Researcher: The target is a thioredoxin domain-containing protein from Flavihumibacter: MKKLLFACILAGGLLPACDNSMKPRTSNSFEEMNQKNKLAGSALPSLQLVTIKNEAFDLASLKGKKVLVNLWASWCPPCLEEMPSLDRLYATMDTNKATIVLLNVDKDRKKGVEFALKNGIQSPVYFAEESLPSLFDVSGLPTSFIFNEKGELVDRLEGARDYNAPAYHEFFQ

The starting binder is a nanobody, numbered sequentially along its chain: EVQLVESGGGLVQAGGSLRLSCVASGIDINVGIMAWYRQPPGNERDWVATIARSDINYADSVKGRFTVSRDNAKNTLYLQMNSLEPEDTATYYCWDSRSDIWGQGTLVTVSS

The predicted pose of the binder on its target:
Amino acid sequence: MKKLLFACILAGGLLPACDNSMKPRTSNSFEEMNQKNKLAGSALPSLQLVTIKNEAFDLASLKGKKVLVNLWASWCPPCLEEMPSLDRLYATMDTNKATIVLLNVDKDRKKGVEFALKNGIQSPVYFAEESLPSLFDVSGLPTSFIFNEKGELVDRLEGARDYNAPAYHEFFQ
Amino acid sequence: EVQLVESGGGLVQAGGSLRLSCVASGIDINVGIMAWYRQPPGNERDWVATIARSDINYADSVKGRFTVSRDNAKNTLYLQMNSLEPEDTATYYCWDSRSDIWGQGTLVTVSS
Repeated sequence: MKKLLFACILAGGLLPACDNSMKPRTSNSFEEMNQKNKLAGSALPSLQLVTIKNEAFDLASLKGKKVLVNLWASWCPPCLEEMPSLDRLYATMDTNKATIVLLNVDKDRKKGVEFALKNGIQSPVYFAEESLPSLFDVSGLPTSFIFNEKGELVDRLEGARDYNAPAYHEFFQ
Repeated sequence: EVQLVESGGGLVQAGGSLRLSCVASGIDINVGIMAWYRQPPGNERDWVATIARSDINYADSVKGRFTVSRDNAKNTLYLQMNSLEPEDTATYYCWDSRSDIWGQGTLVTVSS
């Protein structure tokens, strides 16, 4: 059964009357709905990146491929926990059709570079050469963004998870 | 809170059809990656189909017989199952990437 929505009357402490026609909306429910609406209509942004080898790369140049952009930092334990599953997903990709962008957001880039090299990260690691676009202004790490080959945002994933699950493999093939 | 509720399962003769529903609350079914899975009795859960925006993919065993669709007004994902075979007997589940949850499932039994 779908939740009921109310306009609530603030007379006294007896707001149960709002419950009958629709459950009171919490601020969290309203913000979740607004966030998901913003998701629909977002697109793969332009963002100047560099590789570990300092090779220039524009994120927007990946339009035409399915792209997973993962925001991570070397100090973020849940980011590190999920990284093997991202590498397993990456290992099965046809790089002509799909890729992963591990976007490091360490304030000190040297720490991100050192971590990536020491830990044998297989997925491509990048660093921003400019301020992140507003789409990537996230409140927590890890956060991943999935774009289809038209550059449309199809998913925003907050928190660590298992990217080796079948549904991700099937989407990215 | 995200909830996924599957329904529409039942007993059907081989060659018949059923339409399964997955009613979602707390998420918009037009975004995110969603999937149908099934678990045959005594077996592991198998992937059936994936939908992300307009991209829809099917397992080879169901391609051409099963169709995924959406009803945005009802925030509902459908699985239309045609030309059912006894091997399609399973509990069917929908899944959502954003919450990483499963519904409770709906049982489909295909009799010979």

Modeller: All structures and binding effects here are computed, and none comes from a measurement.

Researcher: True or false: R98→L, in the binder's CDR3, strengthens binding.

Modeller: False; predicted binding gets far weaker, so the starting design remains the running best. R98 only brushes target D155, R156, L157 and R161. Leucine makes a backbone hydrogen bond to R161, and binder R53 gains a salt bridge with target E152. These contacts don't explain the loss.

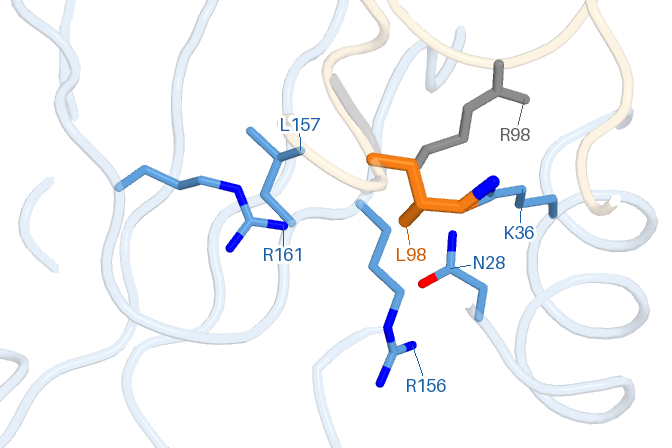
R98→L near target R156, L157 and R161, with the old side chain gray, the new one orange and target residues blue. Each close-up shows one of several predicted models, with close polar atoms joined by dashes; a bond that most other predictions lack is treated as absent in the text.

Researcher: Should a variant with I27→L, G32→S and I33→V in CDR1 bind worse than the running best?

Modeller: Yes, far worse in the prediction. I27 has no lasting contact, but G32 and I33 hydrogen-bond to target V154 and D155 through their backbones, and I33 rests against target Y168 and F171. The variant cannot be placed reliably. Disturbing that backbone pairing may be responsible, though no change is tested alone.

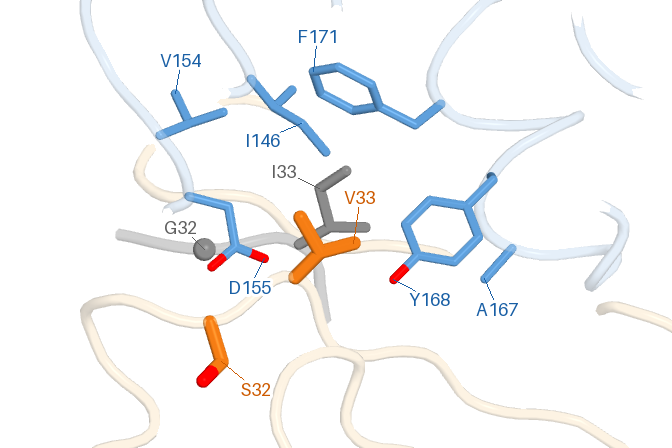
G32→S and I33→V with target V154, D155, Y168 and F171.

Researcher: Should I expect R53→M and D55→A in CDR2, plus S97→M, to leave binding intact or alter it?

Modeller: Expect it to worsen greatly. R53 hydrogen-bonds to the backbone of target L153, and D55 sits near the like-charged target E149. S97 hydrogen-bonds to target D155 and R161 and touches Y168. Methionine lacks the hydrogen-bond donors of arginine and serine, but without a dependable pose the cause stays open.

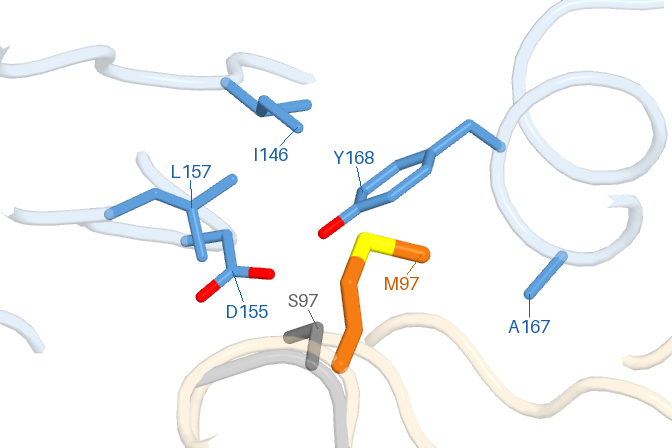
S97→M near target D155, L157 and Y168.

Researcher: True or false: A35→G, S54→L and D55→E together strengthen binding.

Modeller: False; binding is predicted to be much weaker. A35 grazes target A167, S54 has no stable partner, and D55→E keeps a negative charge that lay near target E149. The variant has no trustworthy pose, and such sparse contacts don't tell us why.

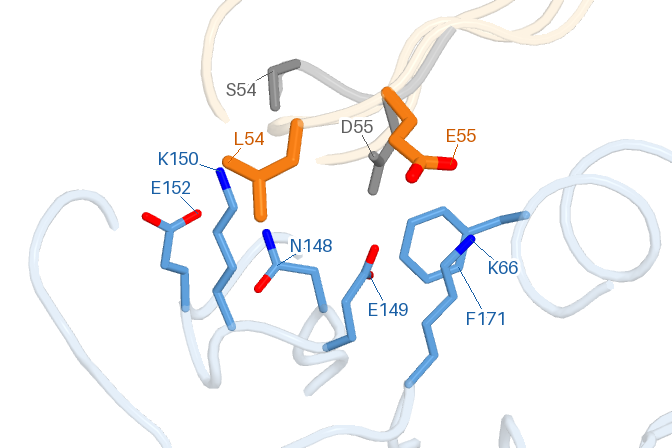
S54→L and D55→E near target K66, E149 and F171.

Researcher: We are deciding which designs to keep. Should I27→V with N57→K bind worse than the running best?

Modeller: No, it is predicted to bind better, and it becomes the running best. Position 27 has no steady contact either way. N57 only skims target E170, whereas lysine hydrogen-bonds to the backbones of E170 and Q173, despite the positive target K66 nearby. Binder D55 trades its proximity to E149 for a salt bridge with K66, and binder D28 meets target K36. Lysine's longer reach is a plausible cause.

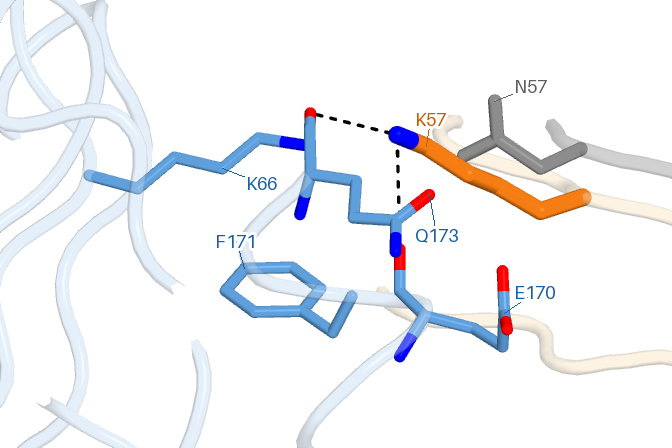
N57→K beside target K66, E170 and Q173.

Researcher: Should I expect R53→V with S97→N to leave binding intact?

Modeller: No, the prediction is far worse. R53 now bonds to the backbones of target A40 and L153 and lies against E152 and V154, beyond valine's likely reach. Asparagine is polar but may be too large for serine's place by target D155 and Y168. The pose is too uncertain to blame either.

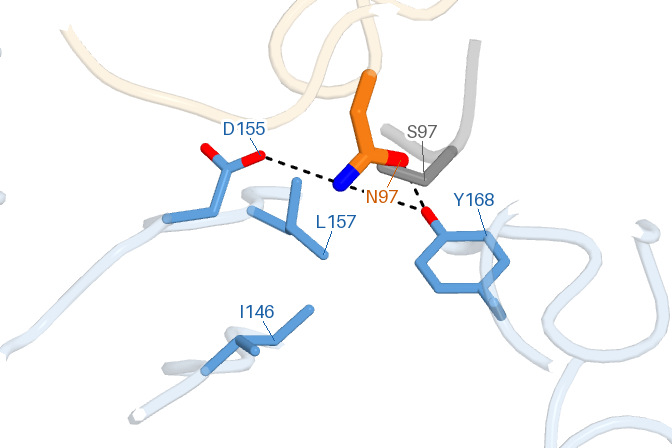
S97→N near target D155, L157 and Y168.

Researcher: True or false: V27→I, V31→F and R53→G strengthen binding.

Modeller: True, predicted binding improves, and all three carry forward. The restored I27 still has no regular partner. V31 touches only target L39, while phenylalanine spreads across L39 and L153 through R156. Glycine gives up R53's contacts, and binder D28 leaves target K36. The broad aromatic ring may more than repay those losses, though this trial doesn't isolate it.

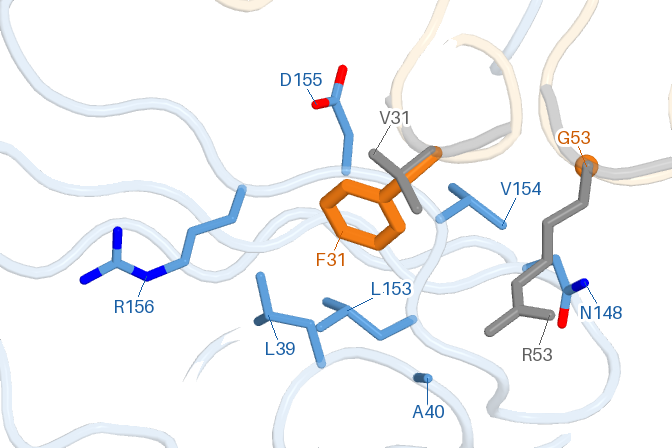
V31→F and R53→G with target L39, A40 and L153 through R156.

Researcher: Should S97→G with S99→L bind worse than the running best?

Modeller: Yes, it is modelled as much worse. Glycine has backbone hydrogen bonds to target R161 and Y168 but loses serine's bond to D155. Position 99 goes from no steady contact to grazing R161, and binder I33 picks up target I146. The missing hydroxyl may matter, as may glycine's flexibility.

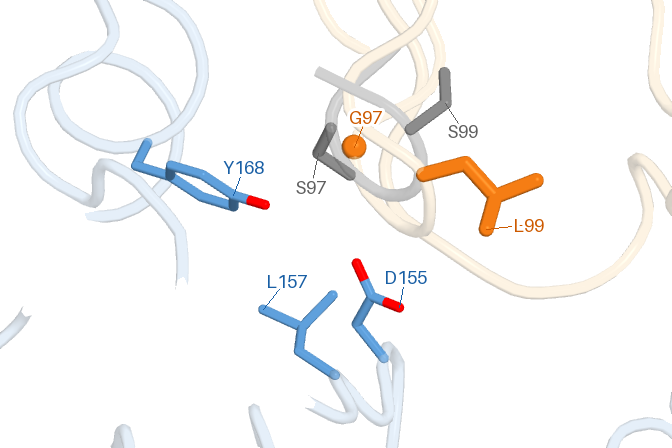
S97→G and S99→L with target D155, L157 and Y168.

Researcher: Would F31→L with I33→Q leave binding intact or alter it?

Modeller: Predicted binding drops sharply, and no reliable pose emerges. F31 covers target L39 and the neighbouring strand, while I33 nestles against target D155, Y168 and F171. Leucine offers less surface, and glutamine brings a polar amide to a largely nonpolar spot. Either could hurt.

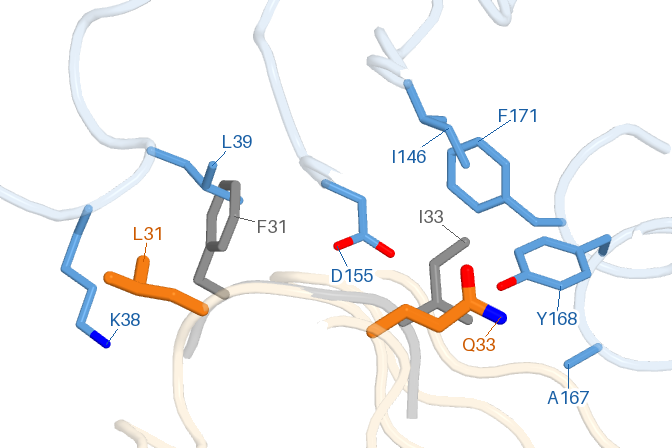
F31→L and I33→Q near target L39, D155, Y168 and F171.

Researcher: True or false: A52→L in CDR2 strengthens binding.

Modeller: False; the computed binding is far weaker. Alanine sits against target F171. Leucine touches V154 as well, but the binder shifts: its F31 loses target R156, its I33 loses packing against D155, and its D55 loses the salt bridge with K66. The space seems too tight for leucine.

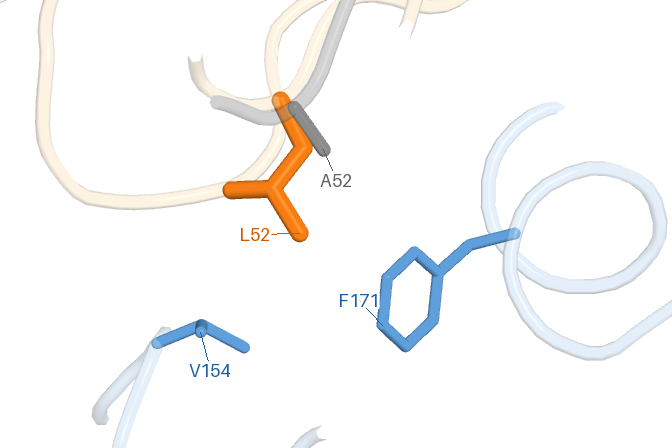
A52→L beside target V154 and F171.

Researcher: Should the variant with A35→Y and S97→L bind worse than the running best?

Modeller: Yes, it is predicted to be worse. Where alanine just reaches target A167, tyrosine presses against it and bonds to its backbone. Leucine keeps serine's contacts with target R161 and Y168 but loses the D155 bond. As the pose shifts, binder I33 exchanges Y168 for I146 and V154, and framework residues Y37 and W47 lose contacts with target A167 and P166, respectively. The added bulk apparently displaces useful interactions.

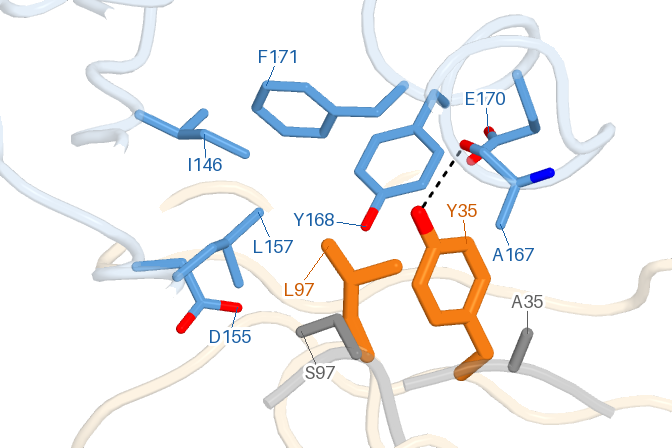
A35→Y and S97→L with target D155, A167 and Y168.

Researcher: Should I expect F31→I, T50→S and D55→E to leave binding intact?

Modeller: Yes, predicted binding is about the same, and the running best stays. In a shifted pose, isoleucine touches target K36 and L39 but abandons L153 through R156. Serine grazes target A167 and no longer E170, while glutamate keeps the K66 salt bridge but nears the negative E149. So the ring at 31 is dispensable in this combination, for reasons the contacts leave unclear.

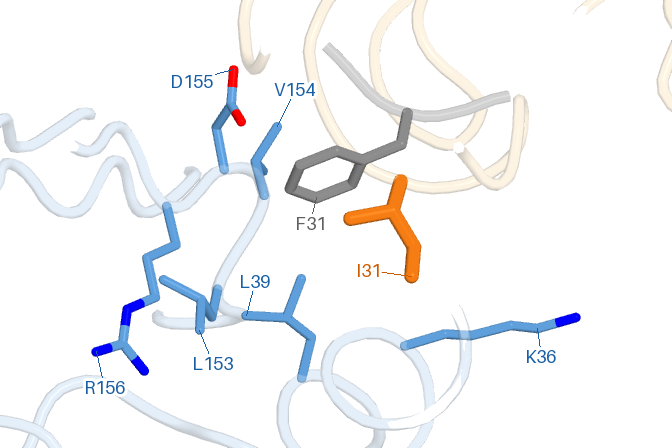
F31→I near target K36, L39 and L153 through R156.

Researcher: True or false: A52→R, S97→P and D100→V strengthen binding.

Modeller: False; the prediction is far weaker, with no credible placement. Arginine may crowd alanine's spot against target F171, and proline has neither serine's hydroxyl nor a backbone NH to offer near target D155 and R161. D100 makes only a glancing contact with R161. Their effects can't be separated.

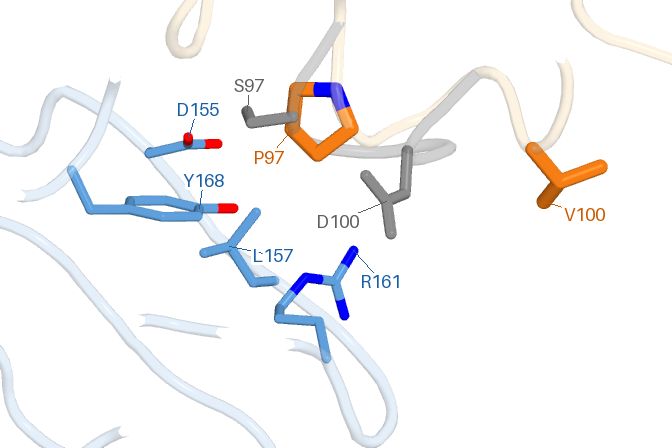
S97→P and D100→V near target D155, R161 and Y168.

Researcher: Should G32→L, K57→W and S97→M bind worse than the running best?

Modeller: Yes, far worse by prediction. The binder docks differently, with tryptophan against target W75 through P78 and methionine against target V105. Position 32 loses its bond to target V154, 57 its bonds to E170 and Q173, and 97 its bonds to D155 and R161. The new hydrophobic contacts seem a poor substitute.

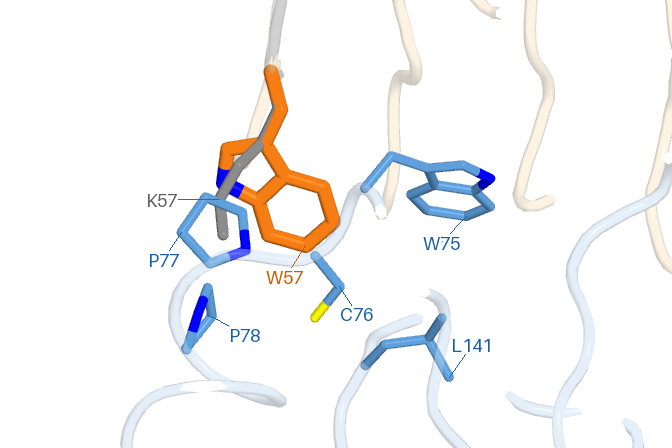
K57→W with target W75, C76, P77 and P78.

Researcher: Should I expect T50→Q in CDR2 to leave binding intact or alter it?

Modeller: Expect it to improve; this becomes the running best. Threonine only skims target A167 and E170. Glutamine lies against A167 and hydrogen-bonds to its backbone. The pose shifts, bringing binder D55 onto target F171, while binder I33 and S97 lose packing against D155 and Y168, respectively. The longer amide side chain probably bridges a gap that threonine cannot.

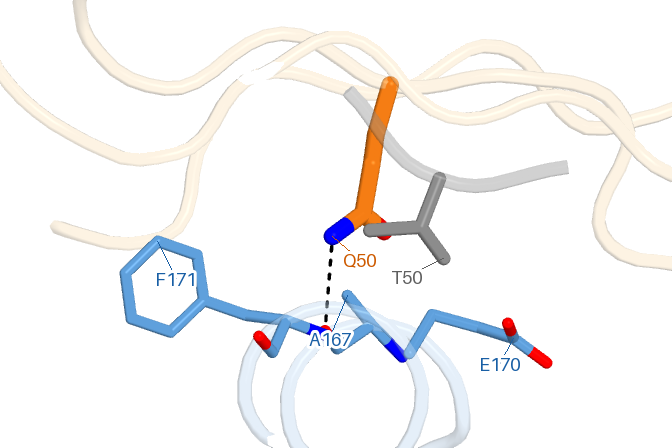
T50→Q beside target A167, E170 and F171.

Researcher: True or false: S97→H strengthens binding.

Modeller: False; modelled binding gets much weaker. Histidine keeps the hydrogen bond to target D155, adds one to Y168 and touches L157 and Y168, while binder R98 takes over the R161 bond. But the pose moves, pulling binder Y37 and W47 off target P166 and binder F31 off target A40. A bond to D155 is evidently not enough, and size probably matters too.

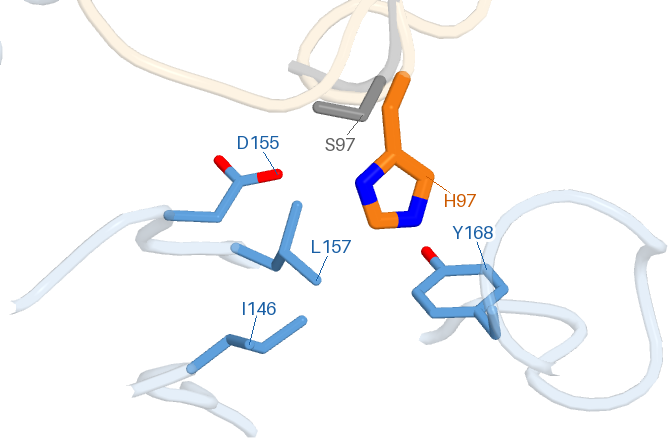
S97→H with target D155, L157 and Y168.

Researcher: Should I27→A with D55→A bind worse than the running best?

Modeller: No, it is predicted to bind about the same, so neither change is kept. Position 27 remains without a steady partner. Alanine at 55 gives up the salt bridge with target K66 and the contact with F171, but also removes a negative charge near E149, and binder K57 settles against target E170. These effects may cancel.

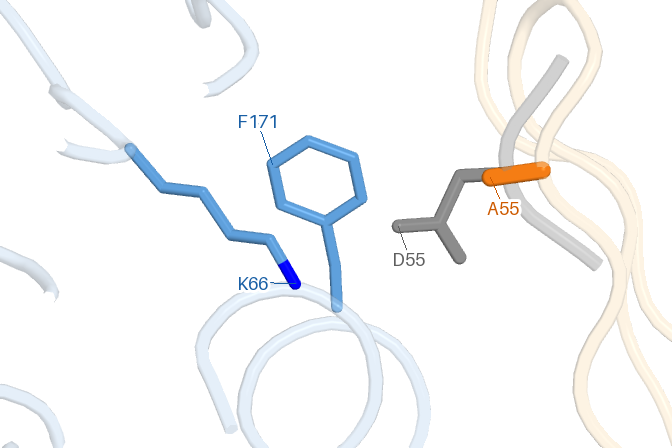
D55→A near target K66 and F171.

Researcher: Which design is best overall?

Modeller: The one carrying V31→F, T50→Q, R53→G and N57→K. It is predicted to bind far better than the start, with a confidently modelled interface: EVQLVESGGGLVQAGGSLRLSCVASGIDINFGIMAWYRQPPGNERDWVAQIAGSDIKYADSVKGRFTVSRDNAKNTLYLQMNSLEPEDTATYYCWDSRSDIWGQGTLVTVSS

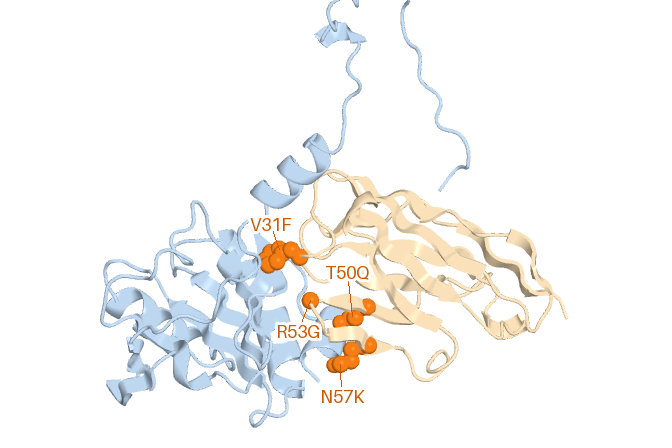
The whole final complex, with the target pale blue, the binder pale orange and side chains that differ from the start as orange spheres.

Researcher: What does this target want from a binder?

Modeller: The predictions favor holding both the target's V154–D155 strand and its P166–F171 helix. Binder G32 and I33 bond to the strand through their backbones, with I33's nonpolar side chain against target Y168 and F171. Binder Y37, W47 and W95 cover the helix with aromatic rings, though they were never varied.

Long polar side chains that reach the target's backbone are favored at binder 50 and 57: glutamine for target A167 and, less certainly, lysine for E170. Phenylalanine suits 31, although isoleucine is tolerated in one combination. Positions 27 and 55 look permissive, and 53 accepts glycine alongside F31.

The predictions favor a small alanine at binder 52, arginine over leucine at 98, and serine at 97, where every variant with a replacement fares worse. They argue against extra bulk at 52 and 97, where a side chain can gain contacts of its own while shifting the binder away from others.